Shaping an antibody Fv against a Marinobacter thioesterase

The binder covers a patch of strands and adjoining loops on a thioesterase from an unclassified Marinobacter. The patch is rich in charge, with glutamates lying among basic side chains, threonines and valines. All structures and binding outcomes described here come from computation, not measurement.

The target sequence, which may be one domain of the protein, is: MNKIIGLSIPFAPRNNFSVEEVRPGYVRAKIRLKGNKNHFGSLYAGAYFLVAEIPGGVLTLFDLGPSYTPILKEMTLQFLQPANSDVTVEFTLDPETVAAILADADETGRAKFSLEGKLVDEEGNHVATSIAHYRVRKKGFKAEA

The starting binder, an antibody Fv, is: VH: EVQLQQSGAELVKPGASVKLSCTASGFTRRIHFIHWVKQRPEKGLEWIGRILPDKGKEKYDPKFQDKATITADTSSNTAYLQLSSLTSEDTAVYYCAGQTLFSMEYWGQGTTLTVSS VL: DIQMTQSPASLSASVGETVTITCRASGNLNNDLAWYQQKQGKSPQLLVYNAYRLADGVPSRFSGSGSGTQYSLKINSLQPEDFGSYYCQHYIGGPHTFGGGTKLEIK

The two are predicted to dock like this:
Amino acid sequence: MNKIIGLSIPFAPRNNFSVEEVRPGYVRAKIRLKGNKNHFGSLYAGAYFLVAEIPGGVLTLFDLGPSYTPILKEMTLQFLQPANSDVTVEFTLDPETVAAILADADETGRAKFSLEGKLVDEEGNHVATSIAHYRVRKKGFKAEA
Amino acid sequence: EVQLQQSGAELVKPGASVKLSCTASGFTRRIHFIHWVKQRPEKGLEWIGRILPDKGKEKYDPKFQDKATITADTSSNTAYLQLSSLTSEDTAVYYCAGQTLFSMEYWGQGTTLTVSS
Amino acid sequence: DIQMTQSPASLSASVGETVTITCRASGNLNNDLAWYQQKQGKSPQLLVYNAYRLADGVPSRFSGSGSGTQYSLKINSLQPEDFGSYYCQHYIGGPHTFGGGTKLEIK
């Protein structure tokens, strides 16, 4: 998975993003503090965005397949406390939600889904919460006239 | 797949100390923290503290900070709870629990400690 | 430190009923709340974490909800194996405090 991300989004591995685990309906991702420090030595806010955002595309590829493209439409981050270590997040997408996404995308060429993330440092502190809203497009969709 | 095996029941006198153990087996790389929990009859569950075994960093509920000491031996995948200056209020079942990244998913079977003259 | 108030302390219900157990916190938990089931003589078992996520193997008749300072565990269509004690626990900073517990008994 990490090699596919690196070929598709070179920015991700350059900034020490990685997927730690992926399976149907599940992804866990990490962003390293090293290379992503702000002026105070804590994790730079942009790194939070990166680790919280990329997994949406990972889930789309793994659960929907290569015929569907996710587009981030909106993301909200709430920063609860500084992170002074690597940060990890997990996301799930249940089978009923996946089926609804596929049905909408196959019928209309488009679908929506949202992911909520809890970002945690190495000591288990809850350092941020994320909410991401995605649009999914079916590649090559042609509306019937 | 992860199992936590706790040491056997203890009968001890007031004023003594005791050291309880909790050994993890199976896919132990999933365990990030070991927690200790006290349960007296009718009092429910009380969180004592936790340890981050790789770094030996502990955190305690203030009620237990002078009573309990949590340690870990990573070579044996074992965490320990030491209780000092025992009184009858320390009579309880003590559980260890393994926290994965986000949840206390794995629990030991409990160790009964009885403090009696 | 954040204080937890779990209610009710005890509850009687029949098989097939739906019940709700509530936890209130003295401060915002940011969904850092878990629910545990403990059957008599057994270790606690995780049901729900992060307020709404079901642990592996937990039946879908269990659900967690809430935000901020108020959270609930709902059990739809009670089964005989659901009777026992239930505890909430927060884990936002400080001590990881448990609620006082709810004993769910068969009517």
């Amino acid at each position: 998975m990490n090699k596919i991300i690196g070929l598709s989004i070179p920015f991700a591995p350059r900034n020490n993003f990685s997927v730690e685990e992926v399976r149907p309906g599940y992804v866990r991702a990490k962003i390293r503090l090293k290379g992503n420090k702000n002026h105070f030595g804590s994790l730079y806010a942009g790194a939070y965005f990166l680790v919280a955002e990329i997994p949406g595309g990972v889930l789309t590829l793994f659960d929907l397949g290569p015929s569907y493209t996710p587009i981030l439409k909106e993301m909200t981050l709430q920063f609860l406390q500084p992170a002074n270590s690597d940060v990890t997040v997990e996301f799930t997408l249940d089978p009923e939600t996946v089926a609804a996404i596929l049905a909408d995308a196959d019928e209309t060429g488009r679908a929506k889904f949202s992911l909520e993330g809890k970002l945690v440092d190495e000591e288990g502190n809850h350092v941020a919460t994320s909410i991401a809203h995605y649009r999914v497009r079916k590649k090559g969709f042609k509306a019937e006239a | 797949e992860v199992q936590l095996q706790q040491s056997g029941a203890e009968l001890v006198k007031p004023g003594a100390s005791v050291k309880l153990s909790c050994t993890a087996s199976g896919f132990t790389r999933r365990i990030h923290f070991i927690h200790w929990v006290k349960q007296r009859p009718e009092k429910g569950l009380e969180w004592i503290g936790r340890i981050l075994p790789d770094k030996g960093k502990e955190k305690y509920d203030p009620k237990f900070q002078d009573k309990a000491t949590i340690t870990a031996d990573t070579s044996s995948n074992t965490a320990y709870l030491q209780l000092s200056s025992l009184t009858s209020e320390d009579t309880a079942v003590y559980y260890c629990a393994g926290q994965t990244l986000f949840s206390m998913e794995y629990w030991g079977q409990g160790t009964t400690l009885t403090v009696s003259s | 430190d954040i204080q937890m108030t779990q209610s009710p302390a005890s509850l009687s219900a029949s098989v097939g009923e739906t019940v709700t157990i509530t936890c209130r916190a003295s401060g915002n938990l940011n969904n850092d709340l878990a629910w545990y089931q403990q059957k008599q003589g057994k270790s606690p078992q995780l049901l729900v974490y992060n307020a709404y996520r079901l642990a592996d193997g937990v039946p879908s008749r269990f659900s967690g909800s809430g935000s901020g300072t108020q959270y609930s565990l709902k059990i739809n269509s009670l089964q005989p194996e659901d009777f026992g004690s239930y505890y909430c626990q927060h884990y936002i900073g400080g001590p990881h405090t448990f609620g006082g517990g709810t004993k769910l008994e068969i009517k």

Binder residues carry H: for the heavy chain or L: for the light chain, and target residues have no prefix. Numbering is sequential along each chain. At the start, the heavy chain lays H:L101 and H:F102 against the strands and meets the loop at E123, while the light chain makes polar contacts around E116 and K118.

Design 1 makes the replacement H:T28V, and its predicted binding parallels that of the running best, here the starting Fv. Neither threonine nor the similarly sized valine keeps a contact with the target from this CDR-H1 position, so the hydroxyl seems dispensable. The replacement is not kept.

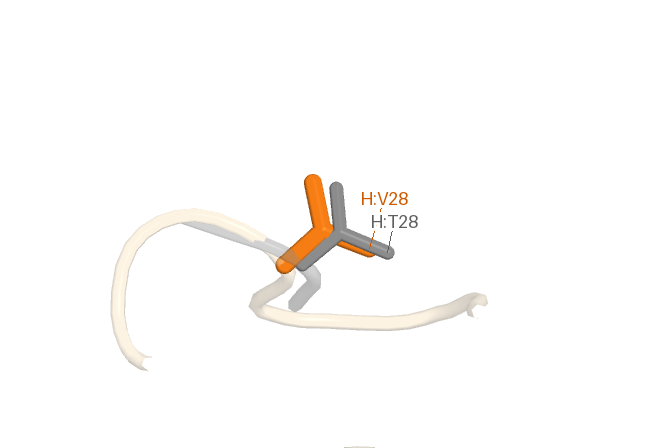
H:T28V is shown with the old side chain gray and the new one orange; target residues, blue in close-ups, are too distant to appear here. In every panel, a dashed line is a polar contact in that particular model; only those that persist from model to model count as bonds in the text.

Design 2 tries L:Y52Q, which I'd call a predicted loser for binding. The CDR-L2 tyrosine hydrogen-bonds to E116 and rests against it, whereas the glutamine variant cannot be placed reliably on the target. Glutamine can also donate a hydrogen bond, so it may lack the reach or packing surface needed here. Tyrosine stays.

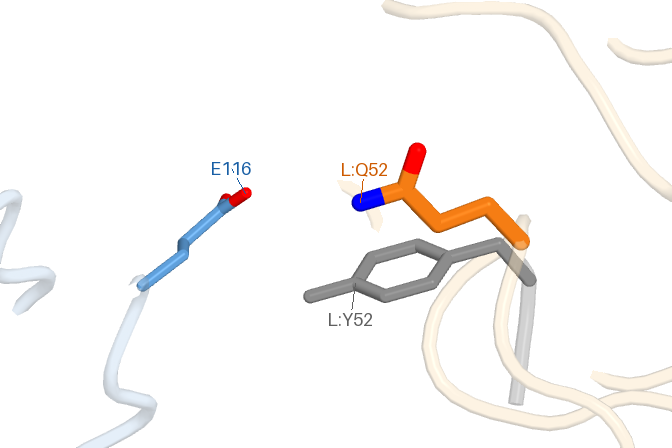
L:Y52Q is shown with target residue E116.

Design 3 introduces H:Q99R, and as a result predicted affinity is gained. Neither side chain makes a lasting target contact from this CDR-H3 position, but the interface changes elsewhere. H:L52 now leans on E123, and H:F102 reaches R28 and T88 while leaving K118. H:R50 loses its hydrogen bond to the E123 backbone. The benefit may be indirect, perhaps through the seating of CDR-H3. This design becomes the running best.

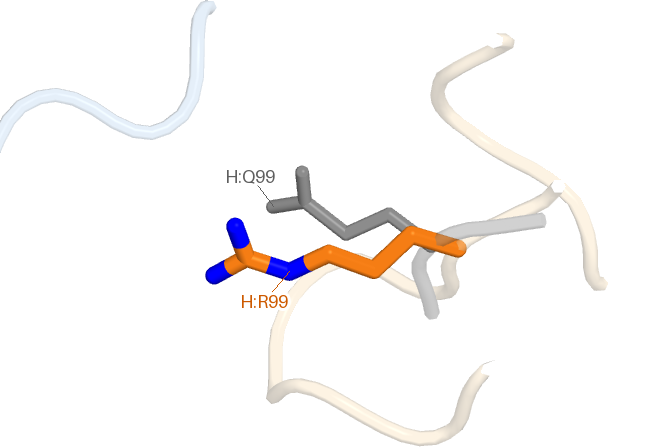
H:Q99R is shown with no target residue near enough to draw.

Design 4 pairs H:P53L with L:A55E, which probably makes no difference to modelled binding. These positions, in CDR-H2 and CDR-L2, engage the target neither before nor after, which may explain why sizeable changes in chemistry are tolerated. Neither is carried forward.

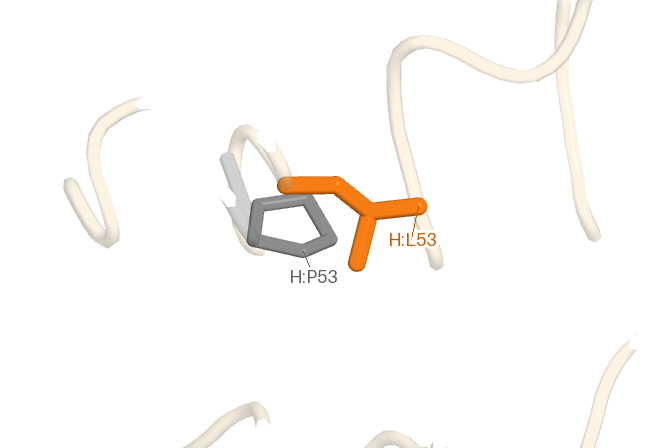
H:P53L is shown with no target residue in range.

Design 5 makes L:D32P, and its predicted outcome against the running best is a large loss. The CDR-L1 aspartate forms a salt bridge with K118 and both hydrogen-bonds to and packs against H126. Proline offers no charge or side-chain hydrogen bond, and it constrains the backbone. No dependable bound arrangement emerges, which suggests that the aspartate is an anchor. It is retained.

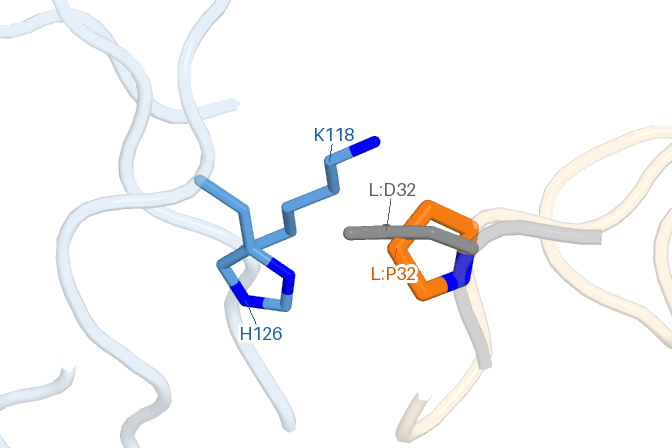
L:D32P is overlaid on the earlier design's pose, with target residues K118 and H126.

Design 6 combines H:F33I and L:Y52H, and in predicted binding it falls far below the running best. Beforehand, the H:F33 ring in CDR-H1 lies against E123 and G124, while L:Y52 only grazes E116. Afterward, the placement is too uncertain to assign contacts. A flat ring plausibly suits the backbone exposed at a glycine better than branched isoleucine does, but either replacement could be responsible. Both are dropped.

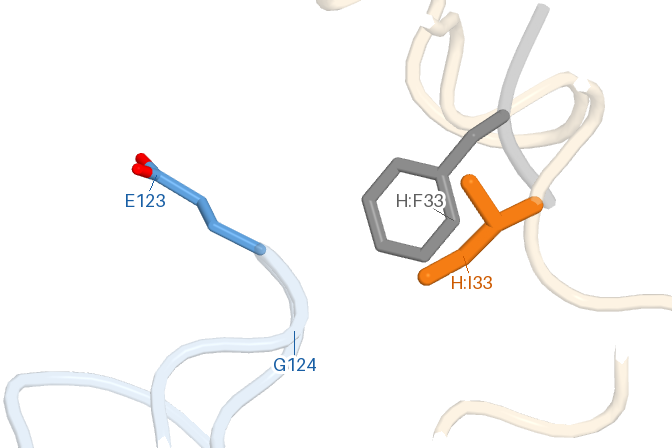
H:F33I is shown with target residues E123 and G124.

Design 7 joins H:H32K to L:D32W, a pair I'd call a heavy loser for predicted binding. It replaces a CDR-H1 histidine that hydrogen-bonds to the E122 backbone, and puts a bulky, neutral ring where aspartate meets K118 and H126. The model finds no convincing way to seat this variant. That agrees with an anchoring role for L:D32, although the lysine may contribute. The running best stands.

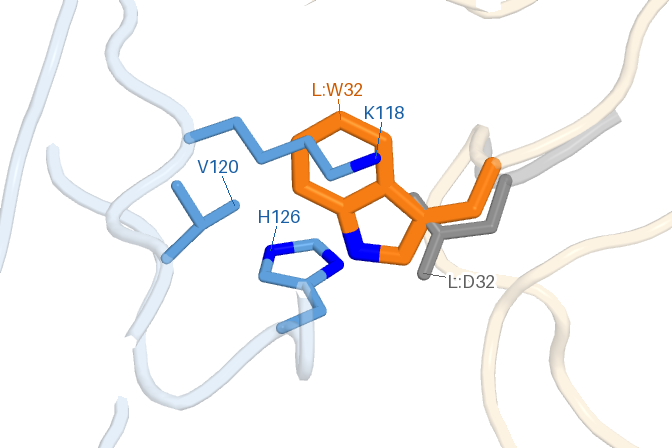
L:D32W is overlaid on the earlier design's pose, with target residues K118, V120 and H126.

Design 8 carries H:F102L and L:N50Q, and as a result much predicted affinity is lost. The CDR-H3 phenylalanine spreads across R28, T88, V89, E90 and V120, whereas leucine meets E90 and K118. In CDR-L2, asparagine's hydrogen bond to K118 gives way to a glancing touch from the longer glutamine. The binder shifts, bringing H:L101 onto E90 and restoring the bond from H:R50 to the E123 backbone, apparently without making up the difference. The two effects cannot be separated, and neither replacement is kept.

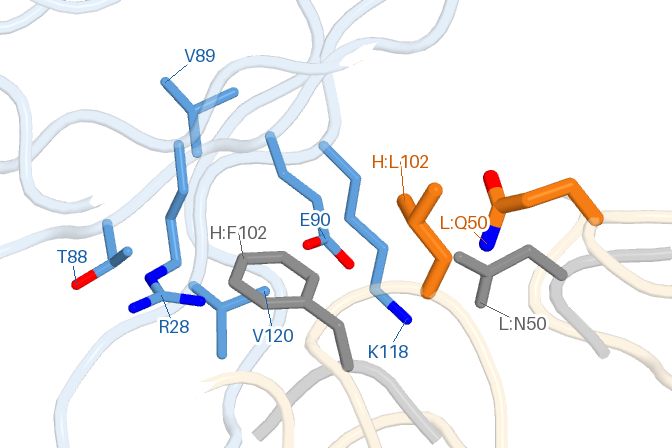
H:F102L and L:N50Q are shown with target residues R28, T88, V89, E90, K118 and V120.

Design 9 makes H:F102I alone, which probably impairs binding as modelled. Of the phenylalanine's partners, isoleucine retains only E90. Being hydrophobic therefore seems insufficient: a broad ring can span neighbouring strands in a way that neither smaller aliphatic side chain reproduces. Phenylalanine stays.

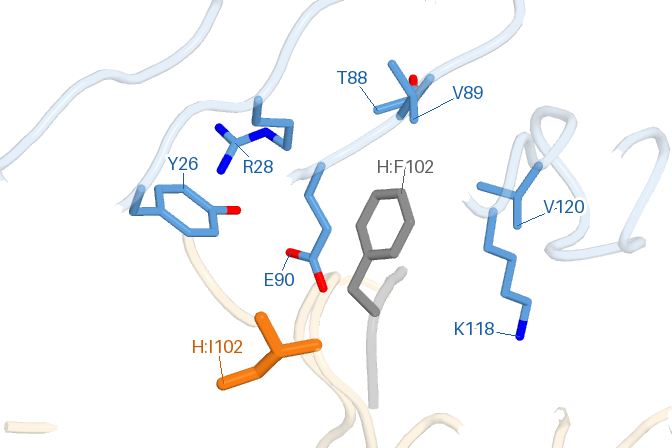
H:F102I is shown with target residues including R28, T88, V89, E90 and V120.

Design 10 couples H:L52F with L:N50D, and its computed outcome against the running best is a loss. The aspartate turns the hydrogen bond with K118 into a salt bridge, but the larger CDR-H2 side chain rests on E122 instead of E123. The binder moves, and H:R30 comes close to the likewise positive R23. Repulsion or a poorer fit may outweigh the new charge pair. Both replacements are set aside.

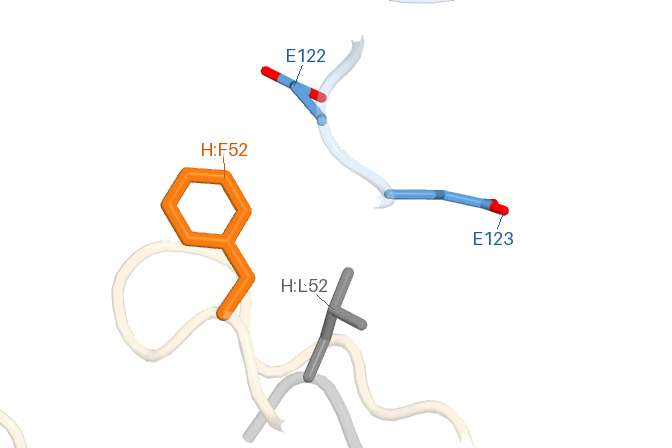
H:L52F is shown with target residues E122 and E123.

Design 11 contains H:H32P and L:R53K, and its predicted binding roughly matches the running best. Proline gives up the histidine's bond to the E122 backbone. In CDR-L2, arginine's hydrogen bond to T92 is exchanged for a lysine that merely brushes T92 and E116, and elsewhere H:R29 approaches the like-charged R28. The contacts do not explain why this costs so little, though those bonds may simply be dispensable. The running best is unchanged.

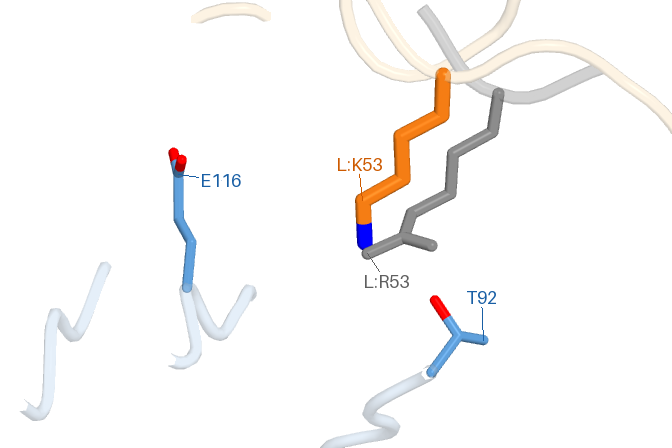
L:R53K is shown with target residues T92 and E116.

Design 12 brings together H:L52I and H:S103R, which I'd call a big winner for predicted binding. Isoleucine sits against E123, as leucine does. In CDR-H3, a serine with no steady partner becomes an arginine that forms a salt bridge with E90. The gain comes despite that arginine's closeness to R23 and the loss of the hydrogen bond from L:N50 to K118. The salt bridge is a plausible cause, but neither replacement is tested alone. Both join H:Q99R in the new running best.

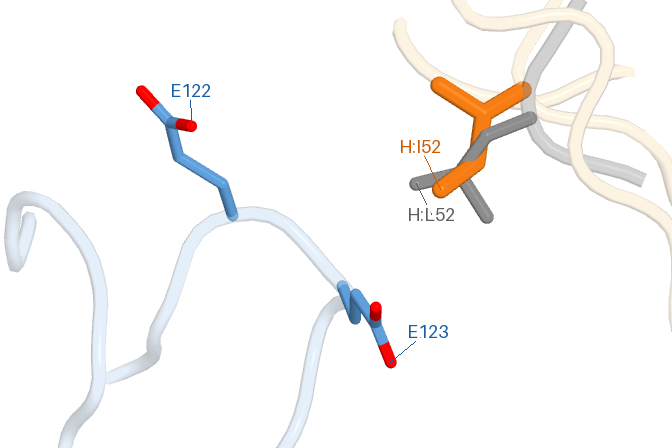
H:L52I is shown with target residues E122 and E123.

Design 13 makes L:N30Y and L:R53K, and predicted affinity is neither gained nor lost. Tyrosine in CDR-L1 lies against the target's L80, just as asparagine does. Lysine surrenders arginine's hydrogen bonds to T92 and the E116 backbone, only skimming those residues and E90. As in design 11, the arginine appears replaceable. Neither change is adopted.

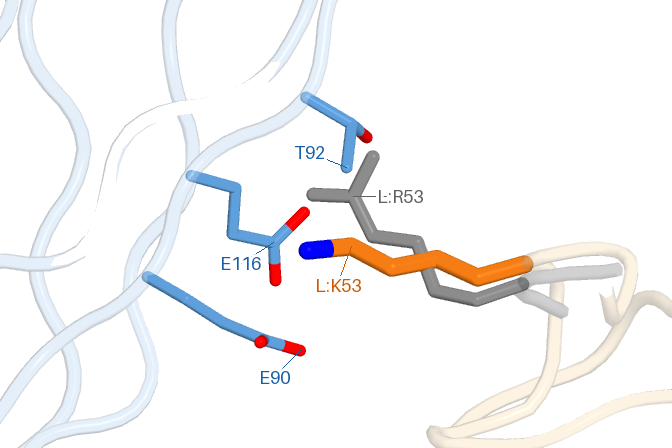
L:R53K is shown with target residues E90, T92 and E116.

Design 14 tries L:Y52K, which probably leaves modelled binding as it is. The tyrosine's hydrogen bond to E116 becomes a salt bridge. A long, positive side chain may substitute for the ring where neutral glutamine does not, although glutamine is tried in an earlier background. Tyrosine is kept.

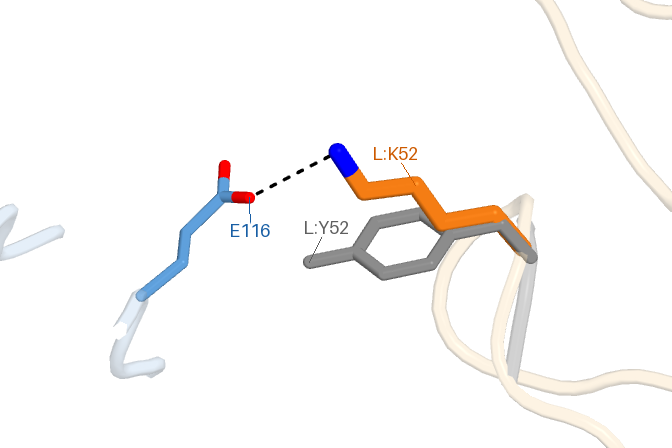
L:Y52K is shown with target residue E116.

The best overall is design 12, which carries H:L52I, H:Q99R and H:S103R. It is predicted to bind far better than the start, and its interface is modelled with confidence.

Its sequence is: VH: EVQLQQSGAELVKPGASVKLSCTASGFTRRIHFIHWVKQRPEKGLEWIGRIIPDKGKEKYDPKFQDKATITADTSSNTAYLQLSSLTSEDTAVYYCAGRTLFRMEYWGQGTTLTVSS VL: DIQMTQSPASLSASVGETVTITCRASGNLNNDLAWYQQKQGKSPQLLVYNAYRLADGVPSRFSGSGSGTQYSLKINSLQPEDFGSYYCQHYIGGPHTFGGGTKLEIK

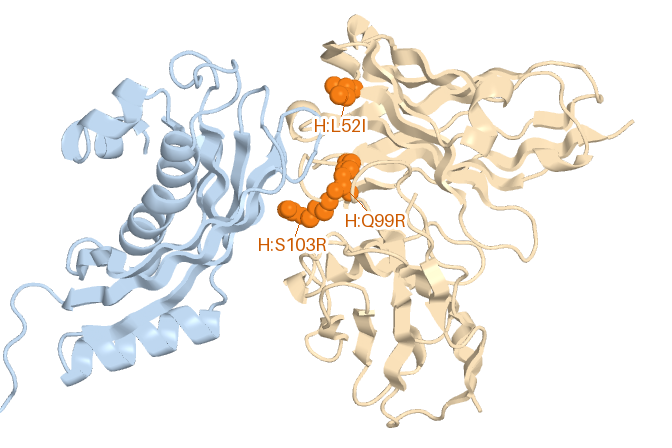
The whole final complex is shown with the target pale blue, the binder pale orange and the side chains that differ from the start as orange spheres.

Against this target, the predictions favor a broad aromatic ring at H:F102, lying across the strands, and a small acidic side chain at L:D32, facing K118 and H126. They favor arginine at H:R99, apparently for indirect reasons and despite its final proximity to K118. They also favor the combination of a long, positive H:R103 reaching E90 and an aliphatic H:I52 against E123. In the favored complex, H:F33 covers E123 and G124, while H:R30, H:K55 and H:K57 pair with E21, E122 and E123 respectively, though none of these is probed alone. Opposite E116, either tyrosine or lysine serves.

The predictions disfavor shrinking H:F102 to an aliphatic side chain, giving up the carboxylate of L:D32, or putting glutamine in place of L:Y52. They also caution against judging a new salt bridge in isolation, since one that arrives with a shifted binder can still accompany weaker predicted binding.